Biochemist: The target is a DNA-binding response regulator from Alphaproteobacteria.

Target sequence: MRGLICDDHPLMREALAGAMRDRWPEVALDEAGDYPSAWALAETARPDFLLVDLSMPGAEPVAGIEGLRTRAPDAPMLVVTGIQDEAVLAAVRACGVAGVYSKNAEAELLMEAIGARVPGLKACEAARLPPRQREVLGLLAEGLTNKEIARRLGISPATVKVHVARLSDWLGAVNRTDAVARAQKARII

Starting minibinder: SYKNYIKYLKELYKEMKKGEFKNPNFKQLAFAVSLLYEKYKRDGYLSERDIKLFKKILKEWRRYQ

This is the structural model for those sequences.
């Protein structure tokens, strides 16, 4: 499954891509920072869905969205915008978008909306580890030894060893190095 | 320093959710902070990549002060 993220703000684009990869690690993401690049990728990469900021260089918002719809006629398109002009938003909705979401809203509401509006995406959702297991996994990935993890978490090294064994089982890994590699491939960390 | 970044993320999220921002760039930074904070709430930790992103957000935020 392929997504296209269109936003001219580099840190916003990086944050969205990171959040999506954490939630849906099997999704391939292309990124565009302007309408001409977004139009080209809509044709060449043939995304299964689009996330689009209206305020990008290269076109006015309505013309920009129309250009994306023409080039990706069947892909769900979700608009994420800081624009509050209702005439603009109404015209954008008329282009056949799957939804229009405010950048002022809670970020989890956007993530839920993406999962609900993109067919098949919920089946790709990453499994959740218990919070302590995720802490241990993160510290393993940082290269900490069981003793260092134990000291940082205020538990015994024997308890850390149990957590590492449980993590390895959950990941299907044969050792701690394999556990880290599998977790990184699955984008759990 | 990881614990310090988590503490500052929580404080910054709280501040940004209560503030009205005149500059559109602060609104985008606030939304990016929201994405990181919601991941922290969901998962109980942030990765090294997440912390690097948060550092970039902090640097950009300071430019607009």
């Amino acid at each position: 499954m392929r997504g296209l993220i269109c936003d001219d703000h580099p840190l916003m684009r990086e944050a969205l891509a990171g959040a999506m990869r954490d939630r849906w690690p099997e999704v391939a993401l292309d990124e565009a920072g302007d309408y001409p690049s977004a139009w080209a990728l809509a044709e060449t990469a043939r995304p299964d869905f689009l996330l689009v900021d209206l305020s990008m260089p290269g076109a006015e918002p309505v013309a920009g969205i129309e250009g994306l719809r023409t080039r990706a006629p069947d892909a769900p398109m979700l608009v994420v915008t800081g624009i509050q002009d209702e005439a603009v938003l109404a015209a954008v909705r008329a282009c056949g978008v799957a939804g229009v979401y405010s950048k002022n809203a809670e970020a989890e509401l956007l993530m839920e909306a993406i999962g609900a509006r993109v067919p098949g995406l919920k089946a790709c959702e990453a499994a959740r580890l218990p919070p302590r297991q995720r802490e241990v996994l993160g510290l393993l990935a940082e290269g900490l030894t069981n003793k260092e993890i134990a000291r940082r978490l205020g538990i015994s090294p024997a308890t850390v060893k149990v957590h590492v064994a449980r993590l390895s089982d959950w990941l299907g890994a044969v050792n701690r190095t394999d556990a880290v590699a599998r977790a990184q491939k699955a984008r759990i960390i | 320093s990881y614990k310090n970044y988590i503490k500052y993320l929580k404080e910054l999220y709280k501040e940004m959710k209560k503030g009205e921002f005149k500059n559109p760039n602060f609104k985008q930074l606030a939304f990016a902070v929201s994405l990181l904070y919601e991941k922290y709430k969901r998962d109980g930790y942030l990765s090294e990549r997440d912390i690097k992103l948060f550092k970039k957000i902090l640097k950009e935020w300071r430019r607009y002060q």

Structural biologist: All structures here are model-generated, and their binding effects are predicted rather than measured.

Biochemist: The first trial is L29V+E38Q+K39E+R42M. Binder L29 grazes target H9 and L11, E38 lies by the acidic E106 and E108, K39 pairs with D22, and R42 sits near R23 and R128. What happens?

Structural biologist: Predicted affinity falls sharply, and no reliable pose emerges. Reversing the charge opposite target D22 may contribute, but the mutations are not tested separately.

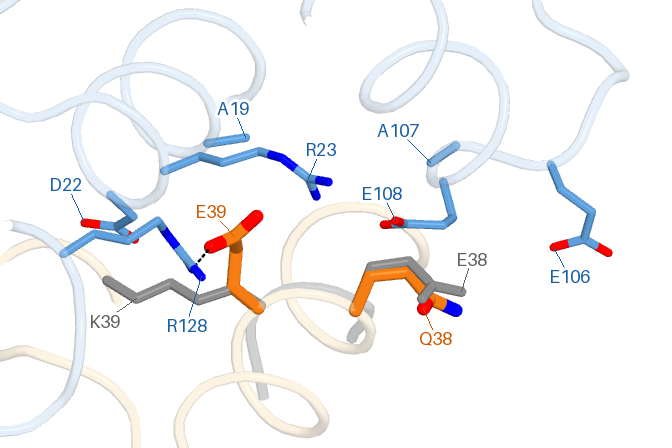
E38Q and K39E near target D22, E106 and E108, with old side chains gray, new ones orange and target residues blue. Dashes in these pictures mark polar contacts in a single prediction; the discussion ignores those that don't recur across predictions.

Biochemist: What about F31M+E38N? Binder F31 rests against target M12, K103, A107 and L110, while E38 faces the acidic pair.

Structural biologist: It comes out ahead in the prediction and becomes the baseline. Binder M31 keeps the same neighbors, N38 hydrogen-bonds to target E108, and S34 gains a bond to the A107 backbone. Relieving charge repulsion could help, as could methionine's flexibility.

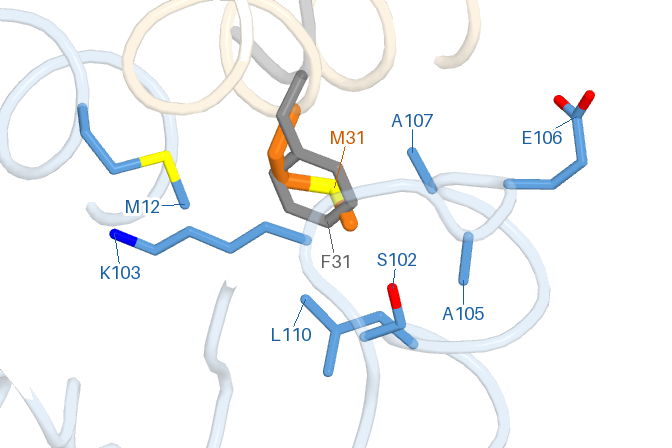
F31M among target M12, K103, A107 and L110.

Biochemist: Next is K27M+A32K. Binder K27 skims target N104, and A32 sits against M12.

Structural biologist: The pair is computed to be strongly unfavorable, with no dependable pose. A long, charged lysine probably fits poorly where alanine meets a hydrophobic surface.

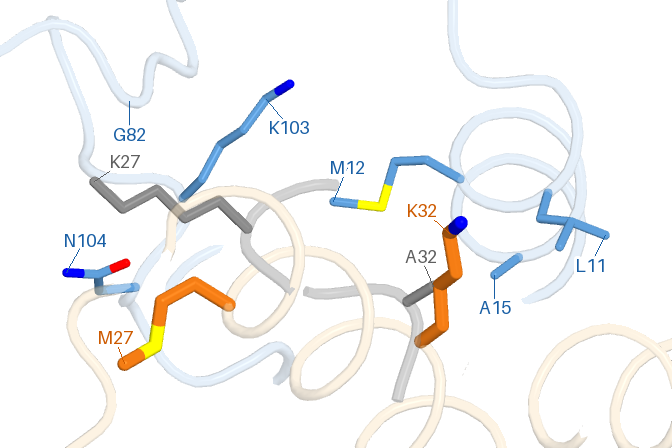
A32K and K27M with target L11, M12 and N104.

Biochemist: And L35I+R42I+G44R+E48K? Binder L35 nestles among target M12, A15, L16, A107 and M111, and R42 pairs with E125. G44 brushes P131 and E135, and E48 brushes E142.

Structural biologist: This is predicted to destabilize the complex severely, leaving its arrangement uncertain. Isoleucine branches near the backbone and may not fit leucine's site, though the other mutations could matter as much.

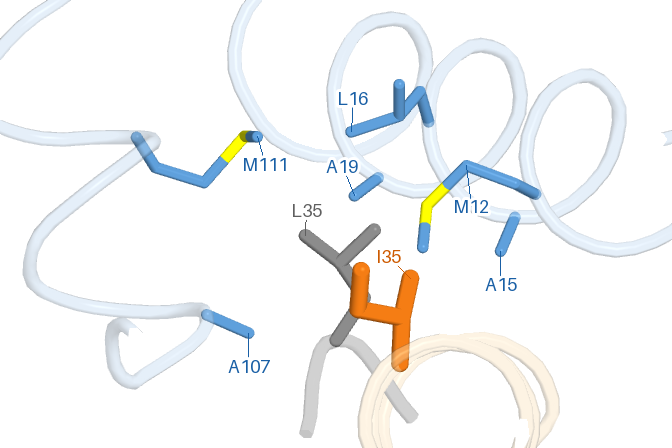
L35I beside target M12, A15, L16, A107 and M111.

Biochemist: How does K17H+L35M+Y45N+E60R fare? Besides L35 in its hydrophobic site, binder K17 grazes target E106, Y45 hydrogen-bonds to E142, and E60 to H9.

Structural biologist: It comes out far behind in the prediction. Binder M35 reaches target A19 but loses M12 and M111, N45 makes no lasting contact, and R60 lacks the H9 bond. Neighboring M31, S34 and N38 also lose contacts, suggesting that the central helix seats less well.

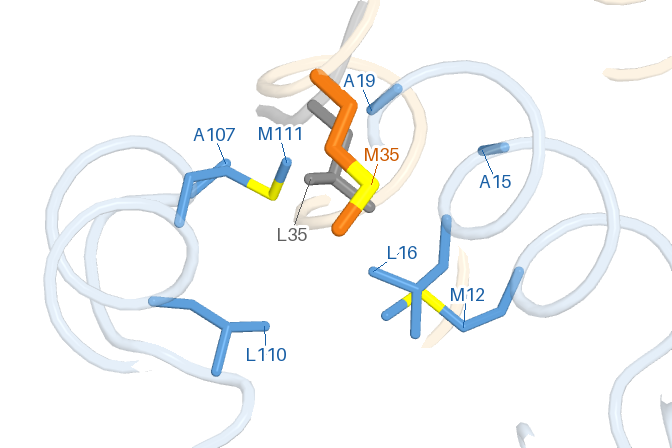
L35M with target M12, A19 and M111.

Biochemist: Then A32G+G44R, where binder A32 meets target M12 and G44 lightly touches P131 and E135?

Structural biologist: Predicted affinity drops steeply. Binder G32 only skims the target, R44 finds no steady partner, and N38 loses its hold on target A107 and E108. Glycine may loosen the helix, or the loop may need its original glycine's flexibility.

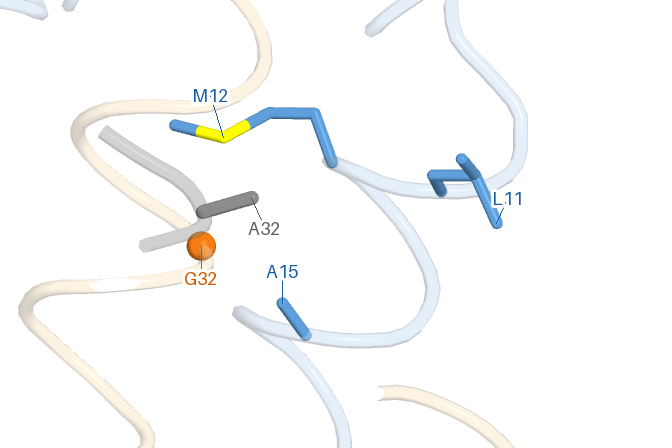
A32G opposite target L11, M12 and A15.

Biochemist: What does Y13W do? The binder's tyrosine hydrogen-bonds to target E106.

Structural biologist: It is predicted to be neutral, so the baseline stays. Tryptophan only brushes target E106, which suggests that the bond is dispensable.

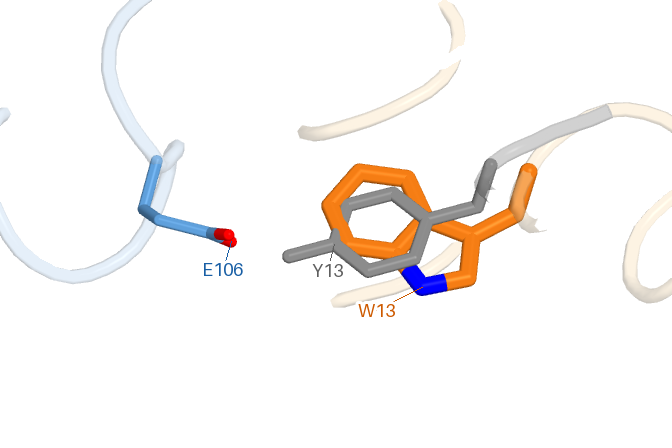
Y13W next to target E106.

Biochemist: Now N38D+D43T. Binder N38 hydrogen-bonds to target E108, and D43 forms a salt bridge with R134.

Structural biologist: Predicted affinity hardly moves, and neither is kept. Binder D38 brings negative charge back beside target E108 but pairs with R23. T43 touches R134 without a salt bridge, while binder R42 gains one with D22. These gains and losses may cancel.

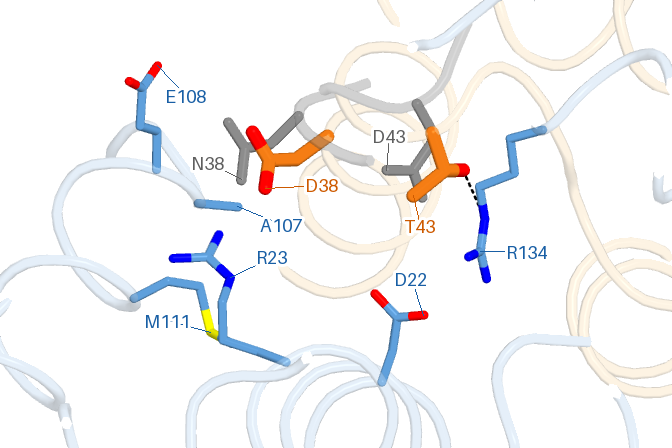
N38D and D43T with target R23, E108 and R134.

Biochemist: And K17R+E20D+F26D+E48D? Binder K17 and E48 lightly touch target E106 and E142, respectively, while E20 and F26 have no regular partners.

Structural biologist: The set is predicted to be beneficial, and all of it enters the baseline. Binder R17 pairs with target E106 and hydrogen-bonds to the N104 backbone, and N25 gains a bond to H9. The new aspartates make no steady contact. Arginine's reach and multiple donors offer a plausible explanation, but its effect is not isolated.

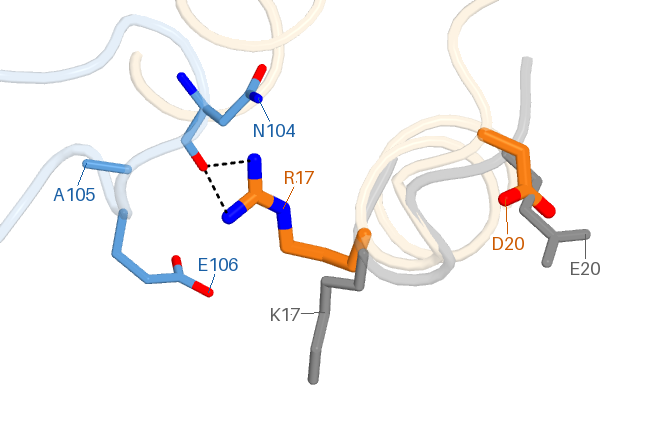
K17R and E20D near target N104 and E106, with the old binder laid onto the new pose.

Biochemist: What of K27R+R42K+D43T+L53V? Binder K27 skims the target around G82 and N104, R42 lies against R128, D43 against R134, and L53 covers L11, E14 and A15.

Structural biologist: This one is computed to be unfavorable. Binder R27 and T43 keep similar contacts, and K42 pairs with target E108, but V53 retains only E14. Lost hydrophobic coverage may outweigh the new salt bridge.

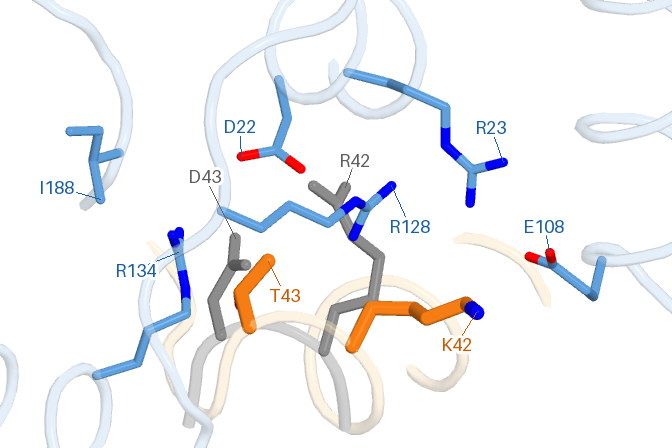
R42K and D43T with target E108, R128 and R134.

Biochemist: Suppose those same binder residues, D43 at target R134 and L53 over L11, E14 and A15, change through D43N+L53G?

Structural biologist: Predicted affinity falls. Binder N43 hydrogen-bonds to target D22, but K39 loses its salt bridge there, G53 loses contact, and L35 leaves M111. Removing leucine's bulk is again a likely factor.

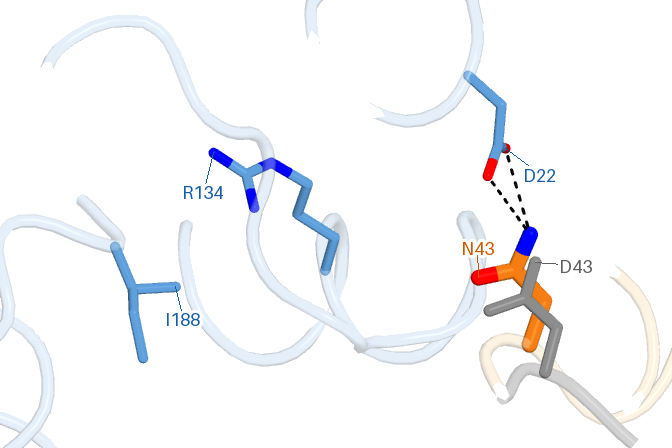
D43N with target D22 and R134.

Biochemist: How about Q28S? The binder's glutamine leans on target H9 and hydrogen-bonds to K103.

Structural biologist: Predicted affinity rises, and this becomes the baseline. Serine keeps both interactions, so the contacts do not explain the gain. A shorter side chain may give up less freedom on binding.

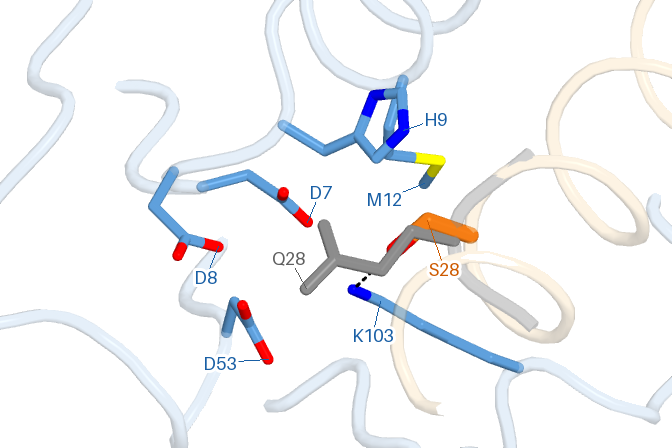
Q28S near target H9 and K103.

Biochemist: Next comes Y2D+A32E+K39N+L53N. Binder Y2 grazes target R152, and A32 grazes L11, M12 and A15. K39 pairs with D22, and L53 covers L11, E14 and A15.

Structural biologist: The combination is predicted to be highly deleterious, and no trustworthy pose results. It probably suffers from putting polar groups against a hydrophobic patch while removing a salt bridge.

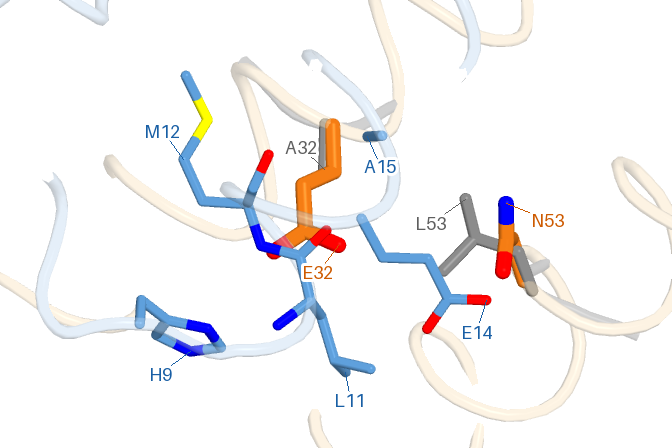
L53N and A32E by target L11, M12 and A15, with the variant laid onto the earlier design's pose.

Biochemist: And A32G+S34E+N38D+L46M? Binder A32 borders that patch, S34 bonds to the target's A107 backbone, N38 touches A107 and E108, and L46 has no steady partner.

Structural biologist: It lands well behind in the prediction. Binder E34 keeps the backbone bond, but D38 makes only slight contact, Y13 and R17 lose their links to target E106, and N25 loses its bond to H9. Added negative charge beside target E106 and E108 is a likely cause, and G32 may contribute.

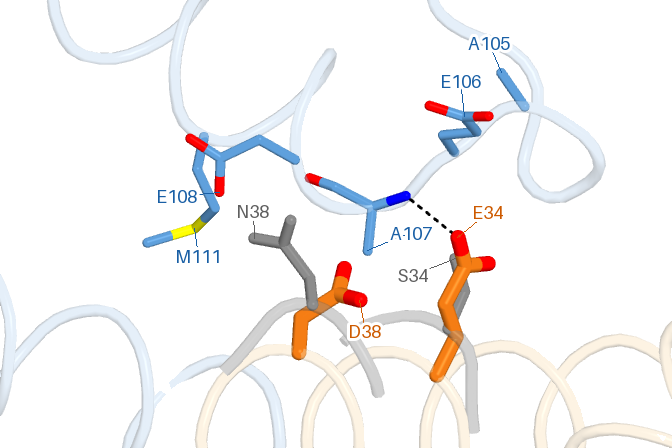
S34E and N38D beside target E106, A107 and E108.

Biochemist: What happens with N25S, where the binder's asparagine hydrogen-bonds to target H9?

Structural biologist: Predicted affinity is essentially unchanged, and the baseline stands. Serine makes the bond too, so either small polar residue seems adequate.

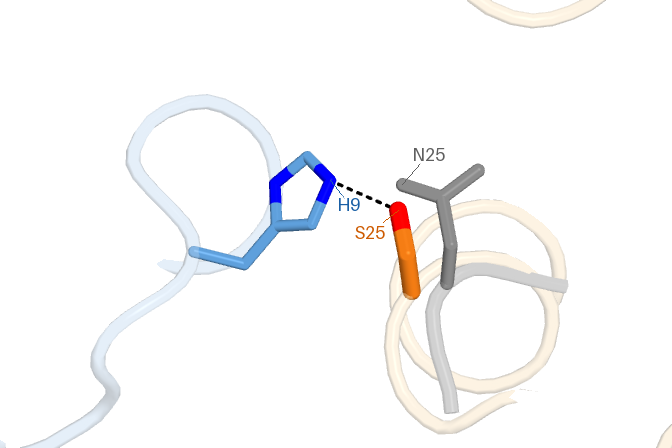
N25S facing target H9.

Biochemist: Then K27H+S34Q+L35V+K39S? Binder K27 and S34 bond to the backbones of target G82 and A107, respectively, L35 fills its hydrophobic site, and K39 pairs with D22.

Structural biologist: These are predicted to destabilize the complex. Binder H27 bonds to target N104 instead, Q34 adds a bond to the A105 backbone, and R49 replaces K39 as D22's partner. But V35 touches only A15 and L16, and the new polar contacts may not repay that lost packing.

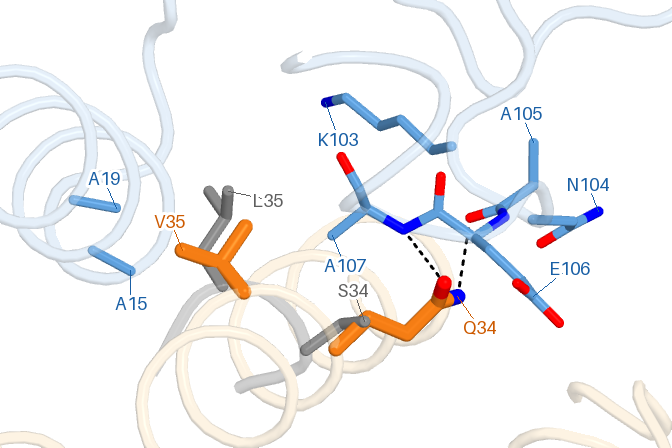
L35V and S34Q with target A15, A105 and A107.

Biochemist: Which design is best overall?

Structural biologist: The one combining F31M+E38N, K17R+E20D+F26D+E48D and Q28S. It comes out far ahead of the start in the prediction, with a confidently modelled interface.

Final sequence: SYKNYIKYLKELYKEMRKGDFKNPNDKSLAMAVSLLYNKYKRDGYLSDRDIKLFKKILKEWRRYQ

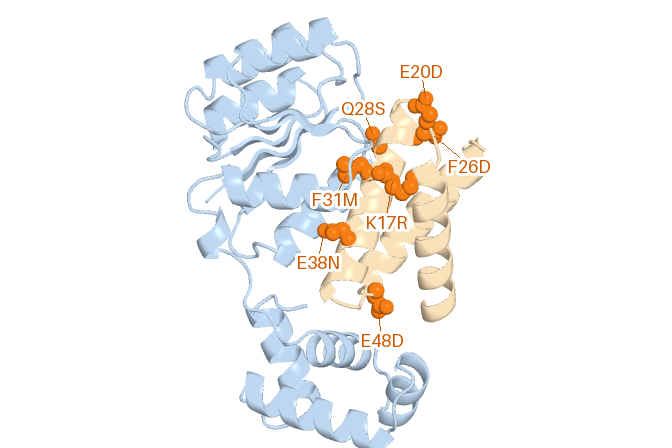
The final complex, with the target pale blue, the binder pale orange and side chains that differ from the start as orange spheres.

Biochemist: So what does this target want from a binder?

Structural biologist: The predictions favor a hydrophobic center: binder M31 and L35 against the target surface around M12 and A107, small A32 beside them, and L53 over target L11 and A15. Every trial changing binder position 32, 35 or 53 comes out behind in the prediction, though always with other mutations present.

Around that center, they favor compact, uncharged polar residues at binder positions 25, 28, 34 and 38, facing target H9, K103, A107 and E108. Positive residues appear to suit binder position 17, opposite target E106, and position 39, opposite D22. The predictions argue against putting charge or glycine in the hydrophobic center, shortening its leucines, or crowding acidic side chains against target E106 and E108.